# Fitting a nanobody to an MbnP-like protein

The nanobody covered a surface made mostly of loops on a copper-binding protein MbnP-like domain-containing protein from Flavobacteriales. One loop displayed two tryptophans among glycines and alanines, with histidines nearby on a strand and a second loop.

Target: MKIPFTPLKHLGICALVLLLATAGCTRQKDAEIRIAYDVVWNGSPYEVGESAPDVQGRPVQLERLECYVSDFAIHDVDEGWLPIDTVARIDFSKDDAHAVLTIPGEGDRTIDGLRMGLGVPEDRNVDVDPASYTDPDHPLGYTGSAGLHWGWAAGYIFSVYEGRLLTEPNTLFTYHAGDDLTFRTTELMWEEPWLLECGSKDHNITLVLDAYECLHGVNDTIDPEIDPETHTGNNLPLAIRWVDLYQNAWSIQP

Starting nanobody: QVQLQESGGGLVQAGGSLRLSCVASGRIDDSHSMVWFRQAPGKERKFVAAIFYELIKYAESVKGRFTISRDNAKNTVHLQMNSLKPEDTAVYYCHSKKELSIDGYWGKGTQVTVSS

In silico complex, binder last:
Amino acid sequence: MKIPFTPLKHLGICALVLLLATAGCTRQKDAEIRIAYDVVWNGSPYEVGESAPDVQGRPVQLERLECYVSDFAIHDVDEGWLPIDTVARIDFSKDDAHAVLTIPGEGDRTIDGLRMGLGVPEDRNVDVDPASYTDPDHPLGYTGSAGLHWGWAAGYIFSVYEGRLLTEPNTLFTYHAGDDLTFRTTELMWEEPWLLECGSKDHNITLVLDAYECLHGVNDTIDPEIDPETHTGNNLPLAIRWVDLYQNAWSIQP
Amino acid sequence: QVQLQESGGGLVQAGGSLRLSCVASGRIDDSHSMVWFRQAPGKERKFVAAIFYELIKYAESVKGRFTISRDNAKNTVHLQMNSLKPEDTAVYYCHSKKELSIDGYWGKGTQVTVSS
Repeated sequence: MKIPFTPLKHLGICALVLLLATAGCTRQKDAEIRIAYDVVWNGSPYEVGESAPDVQGRPVQLERLECYVSDFAIHDVDEGWLPIDTVARIDFSKDDAHAVLTIPGEGDRTIDGLRMGLGVPEDRNVDVDPASYTDPDHPLGYTGSAGLHWGWAAGYIFSVYEGRLLTEPNTLFTYHAGDDLTFRTTELMWEEPWLLECGSKDHNITLVLDAYECLHGVNDTIDPEIDPETHTGNNLPLAIRWVDLYQNAWSIQP
Repeated sequence: QVQLQESGGGLVQAGGSLRLSCVASGRIDDSHSMVWFRQAPGKERKFVAAIFYELIKYAESVKGRFTISRDNAKNTVHLQMNSLKPEDTAVYYCHSKKELSIDGYWGKGTQVTVSS
């Protein structure tokens, strides 16, 4: 138990010994926030594999939607951004994907934001062999990466967005973004701060990706009939357009 | 399943050149990450060069001396090795991995020996 410095100043020597026992959350149990993931299409519930209309009304069928998120931070209203070193791989075709953020037990916190990296941070992307991870199920490990690694030429694949327009014939599209040049960060703030108590493990946040907004932004629209394909290295300008849209396609249910 | 066969190794004097080839039994194309590795006796296998679409990367020890290229019509990847040094002596392996697959395929290797 740790006594706040201010009470020690007013209590004298005997109280100093007593007040060295903590009065706050320091050295107490860490808190946890469970991060769930969801996908929508233009604000409506969506499952990968369903048909949904693009801006022209053409049916789009996503076949694979996966990404890395990393470099989490929570925003404490008093202390600012607090980094949480976590990397997660999301497969939006799975119902049970989640991450757990462990927040050191250094006092109750009032939080109103979450920040994350979209991709694999440079210090873990360059010259990394997935087989070098001792735990192969680590998100960056041999099994846990699920094939989202291009090898030494390009590193990890940060995001996979692919499927088809159901036209005659079908128009296939593939947007694979990677390389440090496509790494983005998004900050997601909310108006009603809430209390994260020390040792709490009952908080859930849902991160929502609007897959429609990955193609349709304020200042750009990607039309798969015109721009059907990037694997980053063969078409970096299109990969950059895609991640700039994707960066703005996230929202949060705090 | 893809099978890979390396060729073009041999004995060469320092300063010489060799051209390695890796021929695949199945189709390979730009969606395959193709990598050359090498392994000297008693050492770990080391990265040499990689190609994926137009992205090319070299190990620092071979930059400016080695050139990787691919010919998708022939299902072949090449390693042009110039200004060879005795420390380039190794078995050279070709590796192929299709984008988004978990597993890749290894060739059997070809010996390169550079004498002083």

Numbering is sequential along each chain and follows no antibody scheme. All structures and binding outcomes here were model predictions, and experiments might show otherwise.

Initially, binder F37 and F47 lay against target W152, and binder K97 hydrogen-bonded to the backbone of target H149. Each round made substitutions in the best binder so far, called the incumbent.

## Round 1

With Y53R, L55I and E99K in place, the binder was predicted to bind far more loosely than the starting design. No reliable pose emerged. In CDR3, E99 had hydrogen-bonded to target W150, H176 and H231, and lysine, unable to accept hydrogen bonds, plausibly suited that site poorly. However, the CDR2 substitutions also altered contacting residues: Y53 had met target H231 and N234, and L55 target A154.

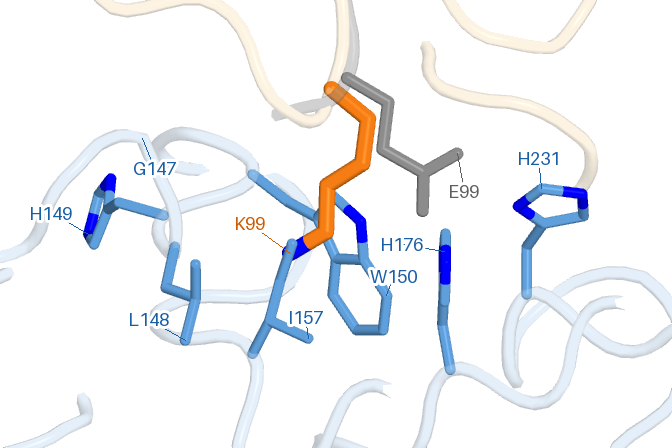
E99K overlaid on the earlier pose near target W150, H176 and H231, with the old side chain gray, the new one orange and target residues blue. Only one of the repeated predictions is pictured each time, with dashes for its possible hydrogen bonds; the text counts only contacts that most of the models share.

## Round 2

Carrying L55F, L100R and I102N, the binder was greatly impaired in predicted binding. The complex could not be modelled with confidence. In CDR3, L100 had rested against target R64 and H176, and I102 against target Y142 and A146. Arginine might have repelled R64, while asparagine offered less nonpolar surface, but neither effect could be separated from L55F.

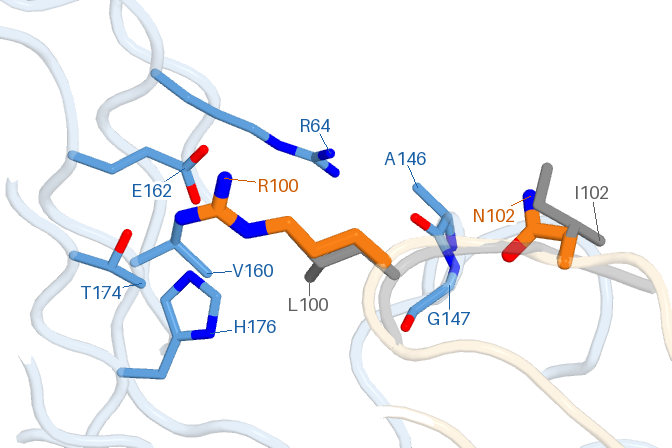
L100R and I102N overlaid on the earlier pose near target R64, A146 and H176.

## Round 3

Given S33G, L100M and S101D, the binder's predicted hold stayed about the same, and the incumbent remained. Glycine in CDR1 lost serine's hydrogen bond to the target W150 backbone, and binder Y53 lost its bond to target H231. M100 kept target H176 while trading R64 for V160, and position 101 still only grazed target G147. New framework contacts with target G151, A153 and D127 may have offset the losses.

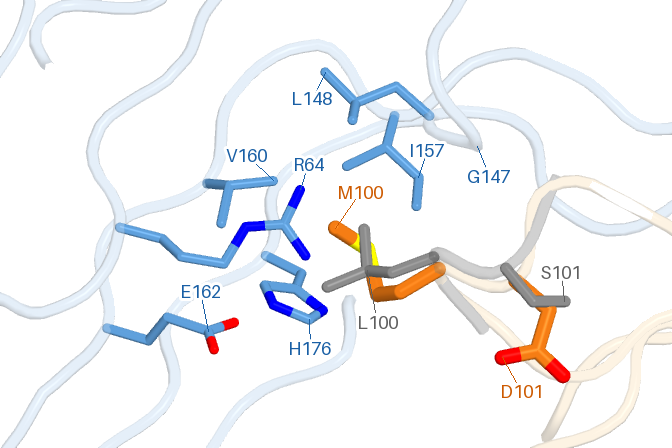
L100M and S101D near target R64, G147, V160 and H176.

## Round 4

The predicted effect of S33T, Y53W and L55Y was favorable, and this variant became the incumbent. T33 kept the bond to the target W150 backbone and added packing against that residue. W53 lay against target H231 and N234, though without tyrosine's hydrogen bond. Y55 retained target A154, reached G233 and hydrogen-bonded to D179. Fuller coverage of the loops probably helped, although credit belonged to the three substitutions jointly.

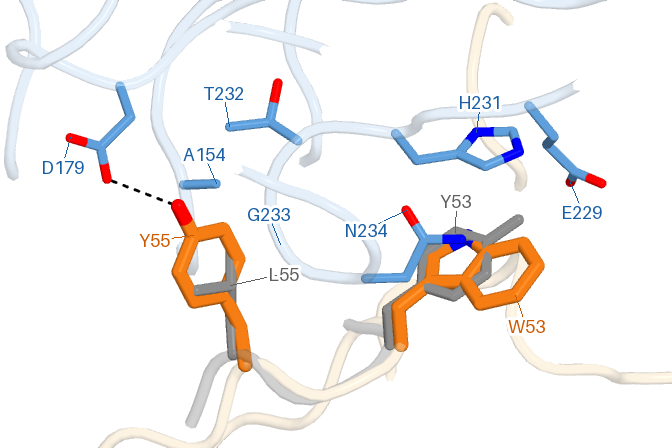
Y53W and L55Y near target A154, D179, H231, G233 and N234.

## Round 5

With E99W and I102N, the modelled binder fell far short of the incumbent. It had no dependable pose. Tryptophan put a bulky ring where glutamate had bridged three target side chains, and asparagine again replaced the hydrophobic contact with target Y142 and A146. Either could have been responsible.

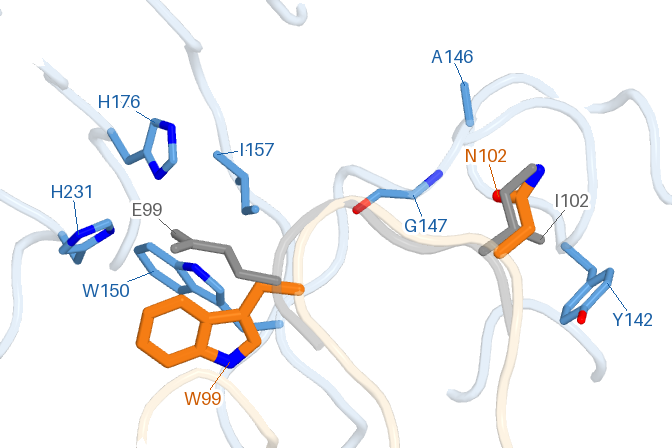
E99W and I102N near target Y142, W150, H176 and H231.

## Round 6

The binder bearing E99Q and I102V was predicted to bind much more loosely. Although both substitutions were conservative, its placement was again uncertain. Glutamine kept glutamate's shape without its charge, and valine was one carbon smaller than isoleucine. This suggested a strict need for the carboxylate, the longer hydrophobe or both.

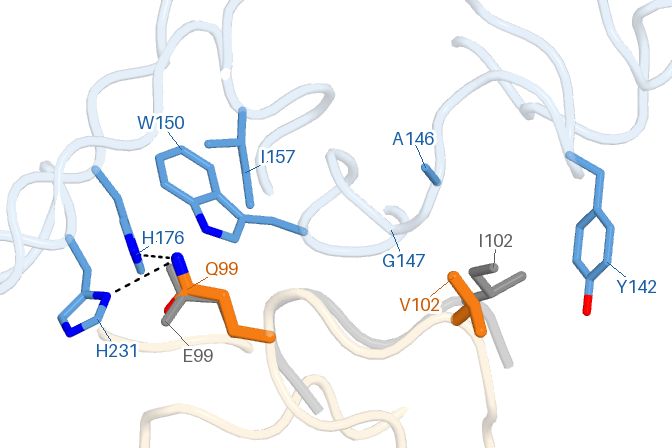
E99Q and I102V near target Y142, A146, H176 and H231.

## Round 7

Carrying A50I, W53N and E54L in CDR2, the binder was impaired in predicted binding. Position 50 moved from target W152 and A153 to A154. N53 bonded to the target H231 backbone but lost tryptophan's packing on H231 and N234, while L54 settled against target G233. Binder F52 lost contact with target H231, and binder E99 its bond to target W150. New contacts from binder T33 and L100 apparently did not compensate.

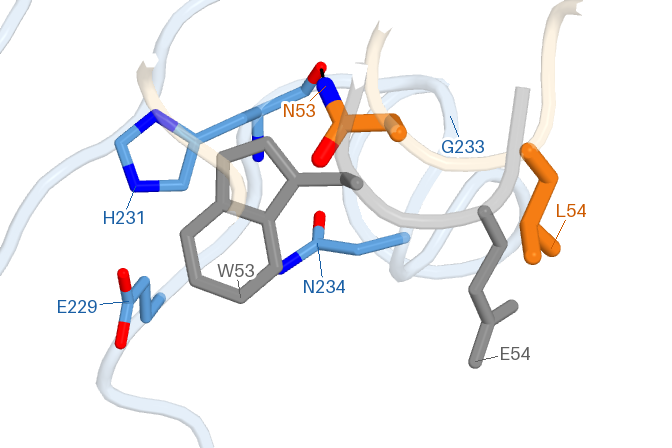
W53N and E54L near target H231, G233 and N234.

## Round 8

With F52L, W53Y and Y55L present, the binder's hold was expected to loosen. L52 kept target W150 but no longer reached H231. Y53 regained its hydrogen bond to H231, whereas L55 made no lasting target contact. Binder K57 also lost a salt bridge to target D127. The smaller side chains seemed to leave the target loops less well covered.

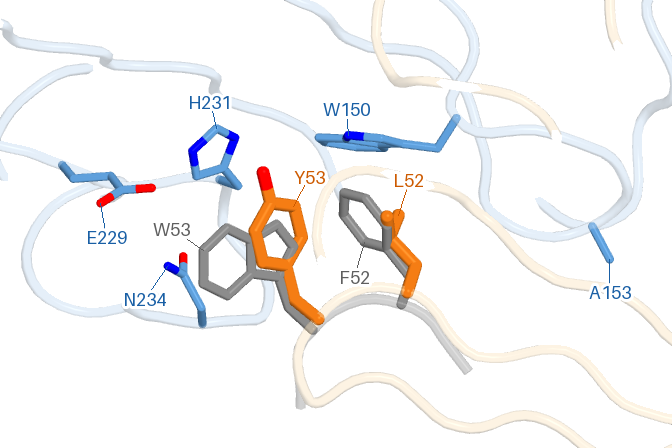
W53Y and F52L near target W150, H231 and N234.

## Round 9

The computed effect of F52L and Y55I was detrimental. L52 again missed target H231, and I55 touched target G233 but lost A154 and D179. Since W53 remained, replacing the two flanking aromatic rings with aliphatic side chains was enough to weaken predicted binding.

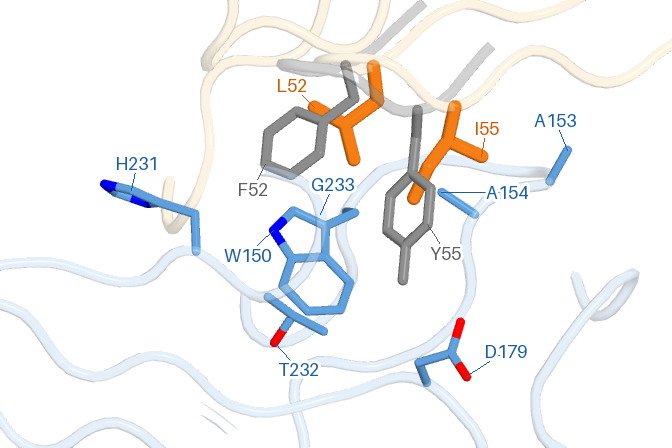
Y55I and F52L near target W150, A154, D179, H231 and G233.

## Round 10

With E99V, L100Y and I102V, the binder was predicted to underperform the incumbent by a wide margin. No convincing arrangement was found. V99 lacked glutamate's hydrogen-bonding group, Y100 added bulk where leucine had met target R64, V160 and H176, and V102 shortened another contacting side chain. Their separate costs remained unknown.

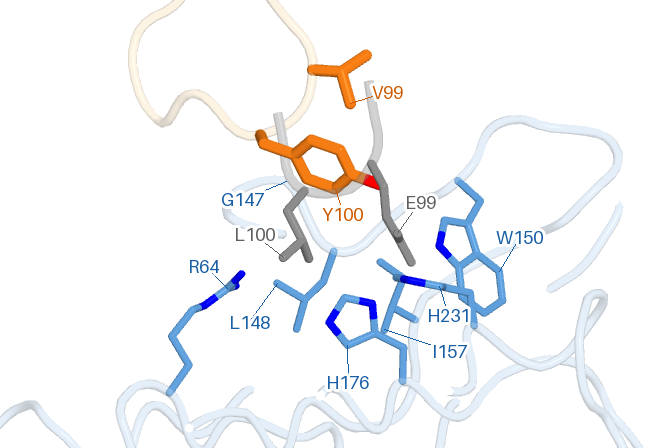
L100Y and E99V near target R64, W150, H176 and H231.

## Round 11

The binder bearing E54S and D103E was predicted to bind more tightly and became the incumbent. E54 had only brushed target G233 and N234, whereas the short serine hydrogen-bonded to the G233 backbone. Binder W53 gained contact with target G233, and binder Y55 with target T232. In CDR3, E103 lost aspartate's bond to target Y142. Closer seating of CDR2 was the likelier explanation, though neither substitution was tested alone.

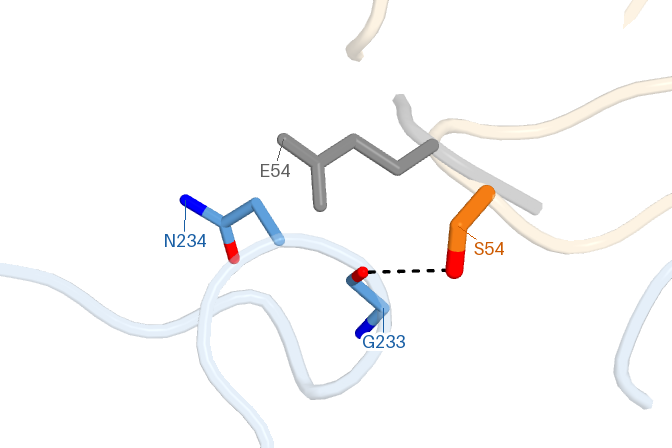
E54S beside target G233 and N234.

## Round 12

Carrying Y55R and L100I, the binder was severely impaired in modelled binding. Y55 had spanned target A153, A154, D179, T232 and G233. Arginine kept only G233 and formed no salt bridge with D179. I100 lost target V160, and binder A50 and W53 also shed contacts, despite gains by binder F47 and F52. A flexible, charged chain seemed a poor replacement for the ring, although isoleucine may have contributed.

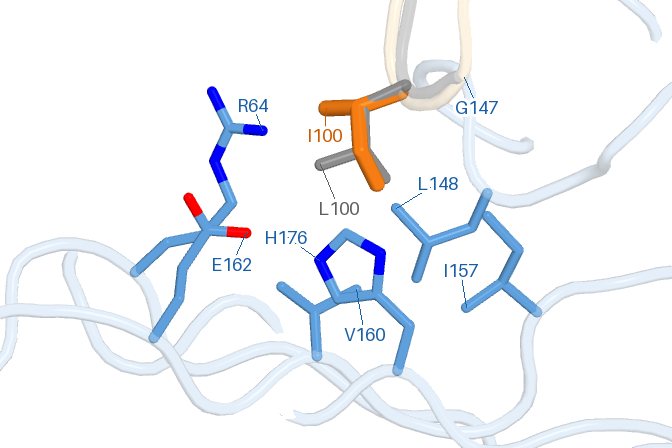
L100I near target R64, V160 and H176.

## Round 13

When F52L, W53Y and Y55L were applied to the newer incumbent, the predicted hold loosened sharply. L52 lost target H231, Y53 bonded to H231 but lost G233, and L55 scarcely reached G233. Binder A50 also lost target A153. The penalty exceeded that in round 8, perhaps because W53 and Y55 now had more contacts to lose.

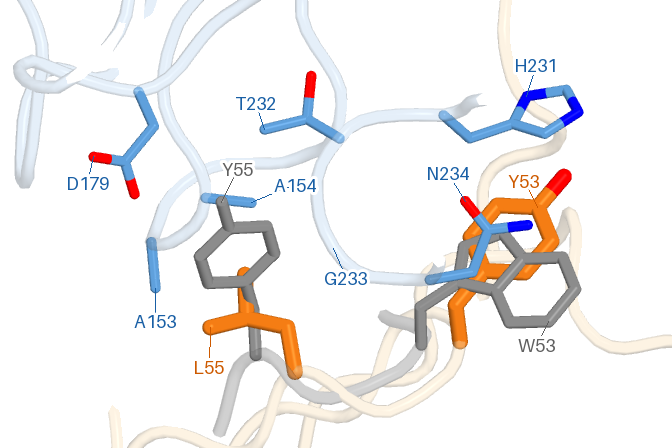
Y55L and W53Y near target A154, D179, H231 and G233.

## Round 14

The predicted effect of Y55F and S101Q was roughly neutral, so the incumbent stayed. F55 lost the hydrogen bond to target D179 but kept all of tyrosine's packing partners and added W150. Q101, like serine, hardly met target G147. The ring at position 55 therefore appeared to matter more than its hydroxyl.

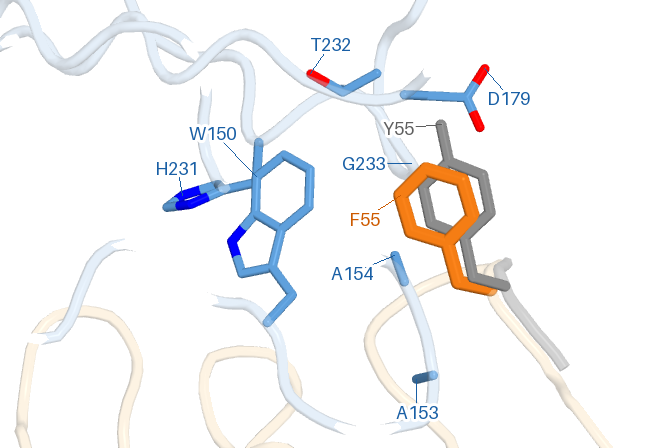
Y55F near target W150, A153, A154, D179 and G233.

## Round 15

With T33S, F52L and W53Y, the modelled binder fell well below the incumbent. S33 kept the backbone bond to target W150 but lost the packing. L52 lost target H231, and Y53 bonded to H231 while losing G233. Binder Y55, though unchanged, lost packing against target D179 and T232, suggesting that its fit depended on its neighbors.

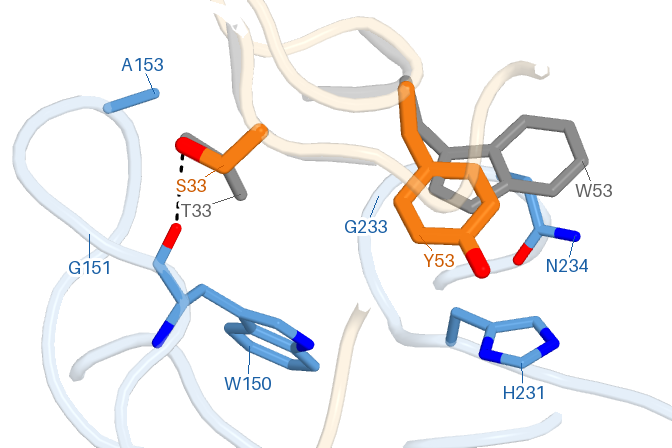
W53Y and T33S near target W150, H231, G233 and N234.

## Round 16

The binder bearing F52Y and S54N was predicted to bind far more loosely. Y52 gained a hydrogen bond to target W150 but lost H231, and N54 lost serine's bond to the target G233 backbone. Binder Y55 lost target A154 and its bond to D179, while binder A50 lost target W152. One or both larger side chains may have unseated CDR2.

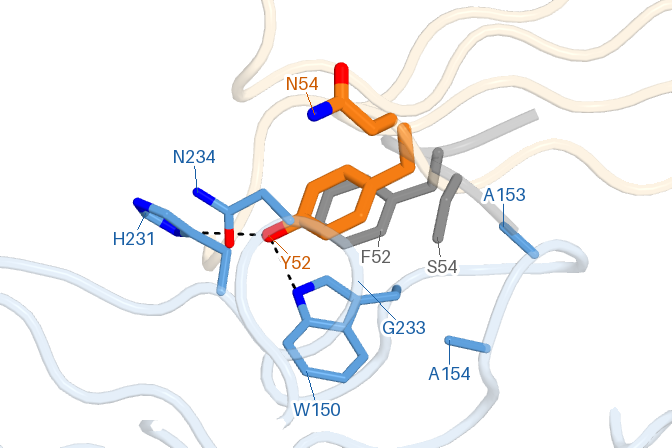
F52Y and S54N near target W150, H231, G233 and N234.

## What the target favored

The best design came from round 11 and carried S33T, Y53W, E54S, L55Y and D103E. Its interface was modelled with confidence, and its predicted binding was far better than that of the starting nanobody.

Final nanobody: QVQLQESGGGLVQAGGSLRLSCVASGRIDDSHTMVWFRQAPGKERKFVAAIFWSYIKYAESVKGRFTISRDNAKNTVHLQMNSLKPEDTAVYYCHSKKELSIEGYWGKGTQVTVSS

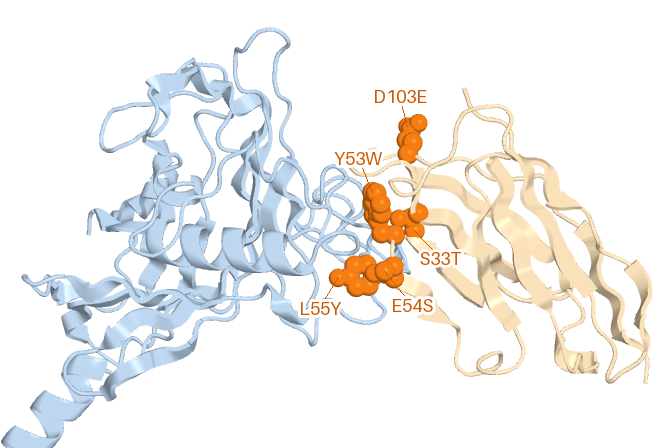
The final complex, with the target pale blue, the binder pale orange and side chains differing from the start shown as orange spheres.

The predictions favored an aromatic CDR2 spread across the target loops: F52 against target W150 and H231, W53 against H231, G233 and N234, and tyrosine or phenylalanine at 55 over A153, A154 and T232. Small binder residues completed the fit, with T33 and S54 bonding to the target backbone and A50 lying against target W152 and A153. Binder F37, F47, K57 and K97 also made contacts but were never varied.

In CDR3, the predictions favored keeping E99 among target W150, H176 and H231, leucine or possibly methionine at 100, and I102 against target Y142 and A146. Position 101 appeared tolerant.

Every variant that altered binder 99 or 102 lost its reliable pose, although none changed either position alone. The predictions also argued against replacing F52, shrinking W53, putting aliphatic or positively charged residues at 55, or accepting a new hydrogen bond at the expense of broad packing.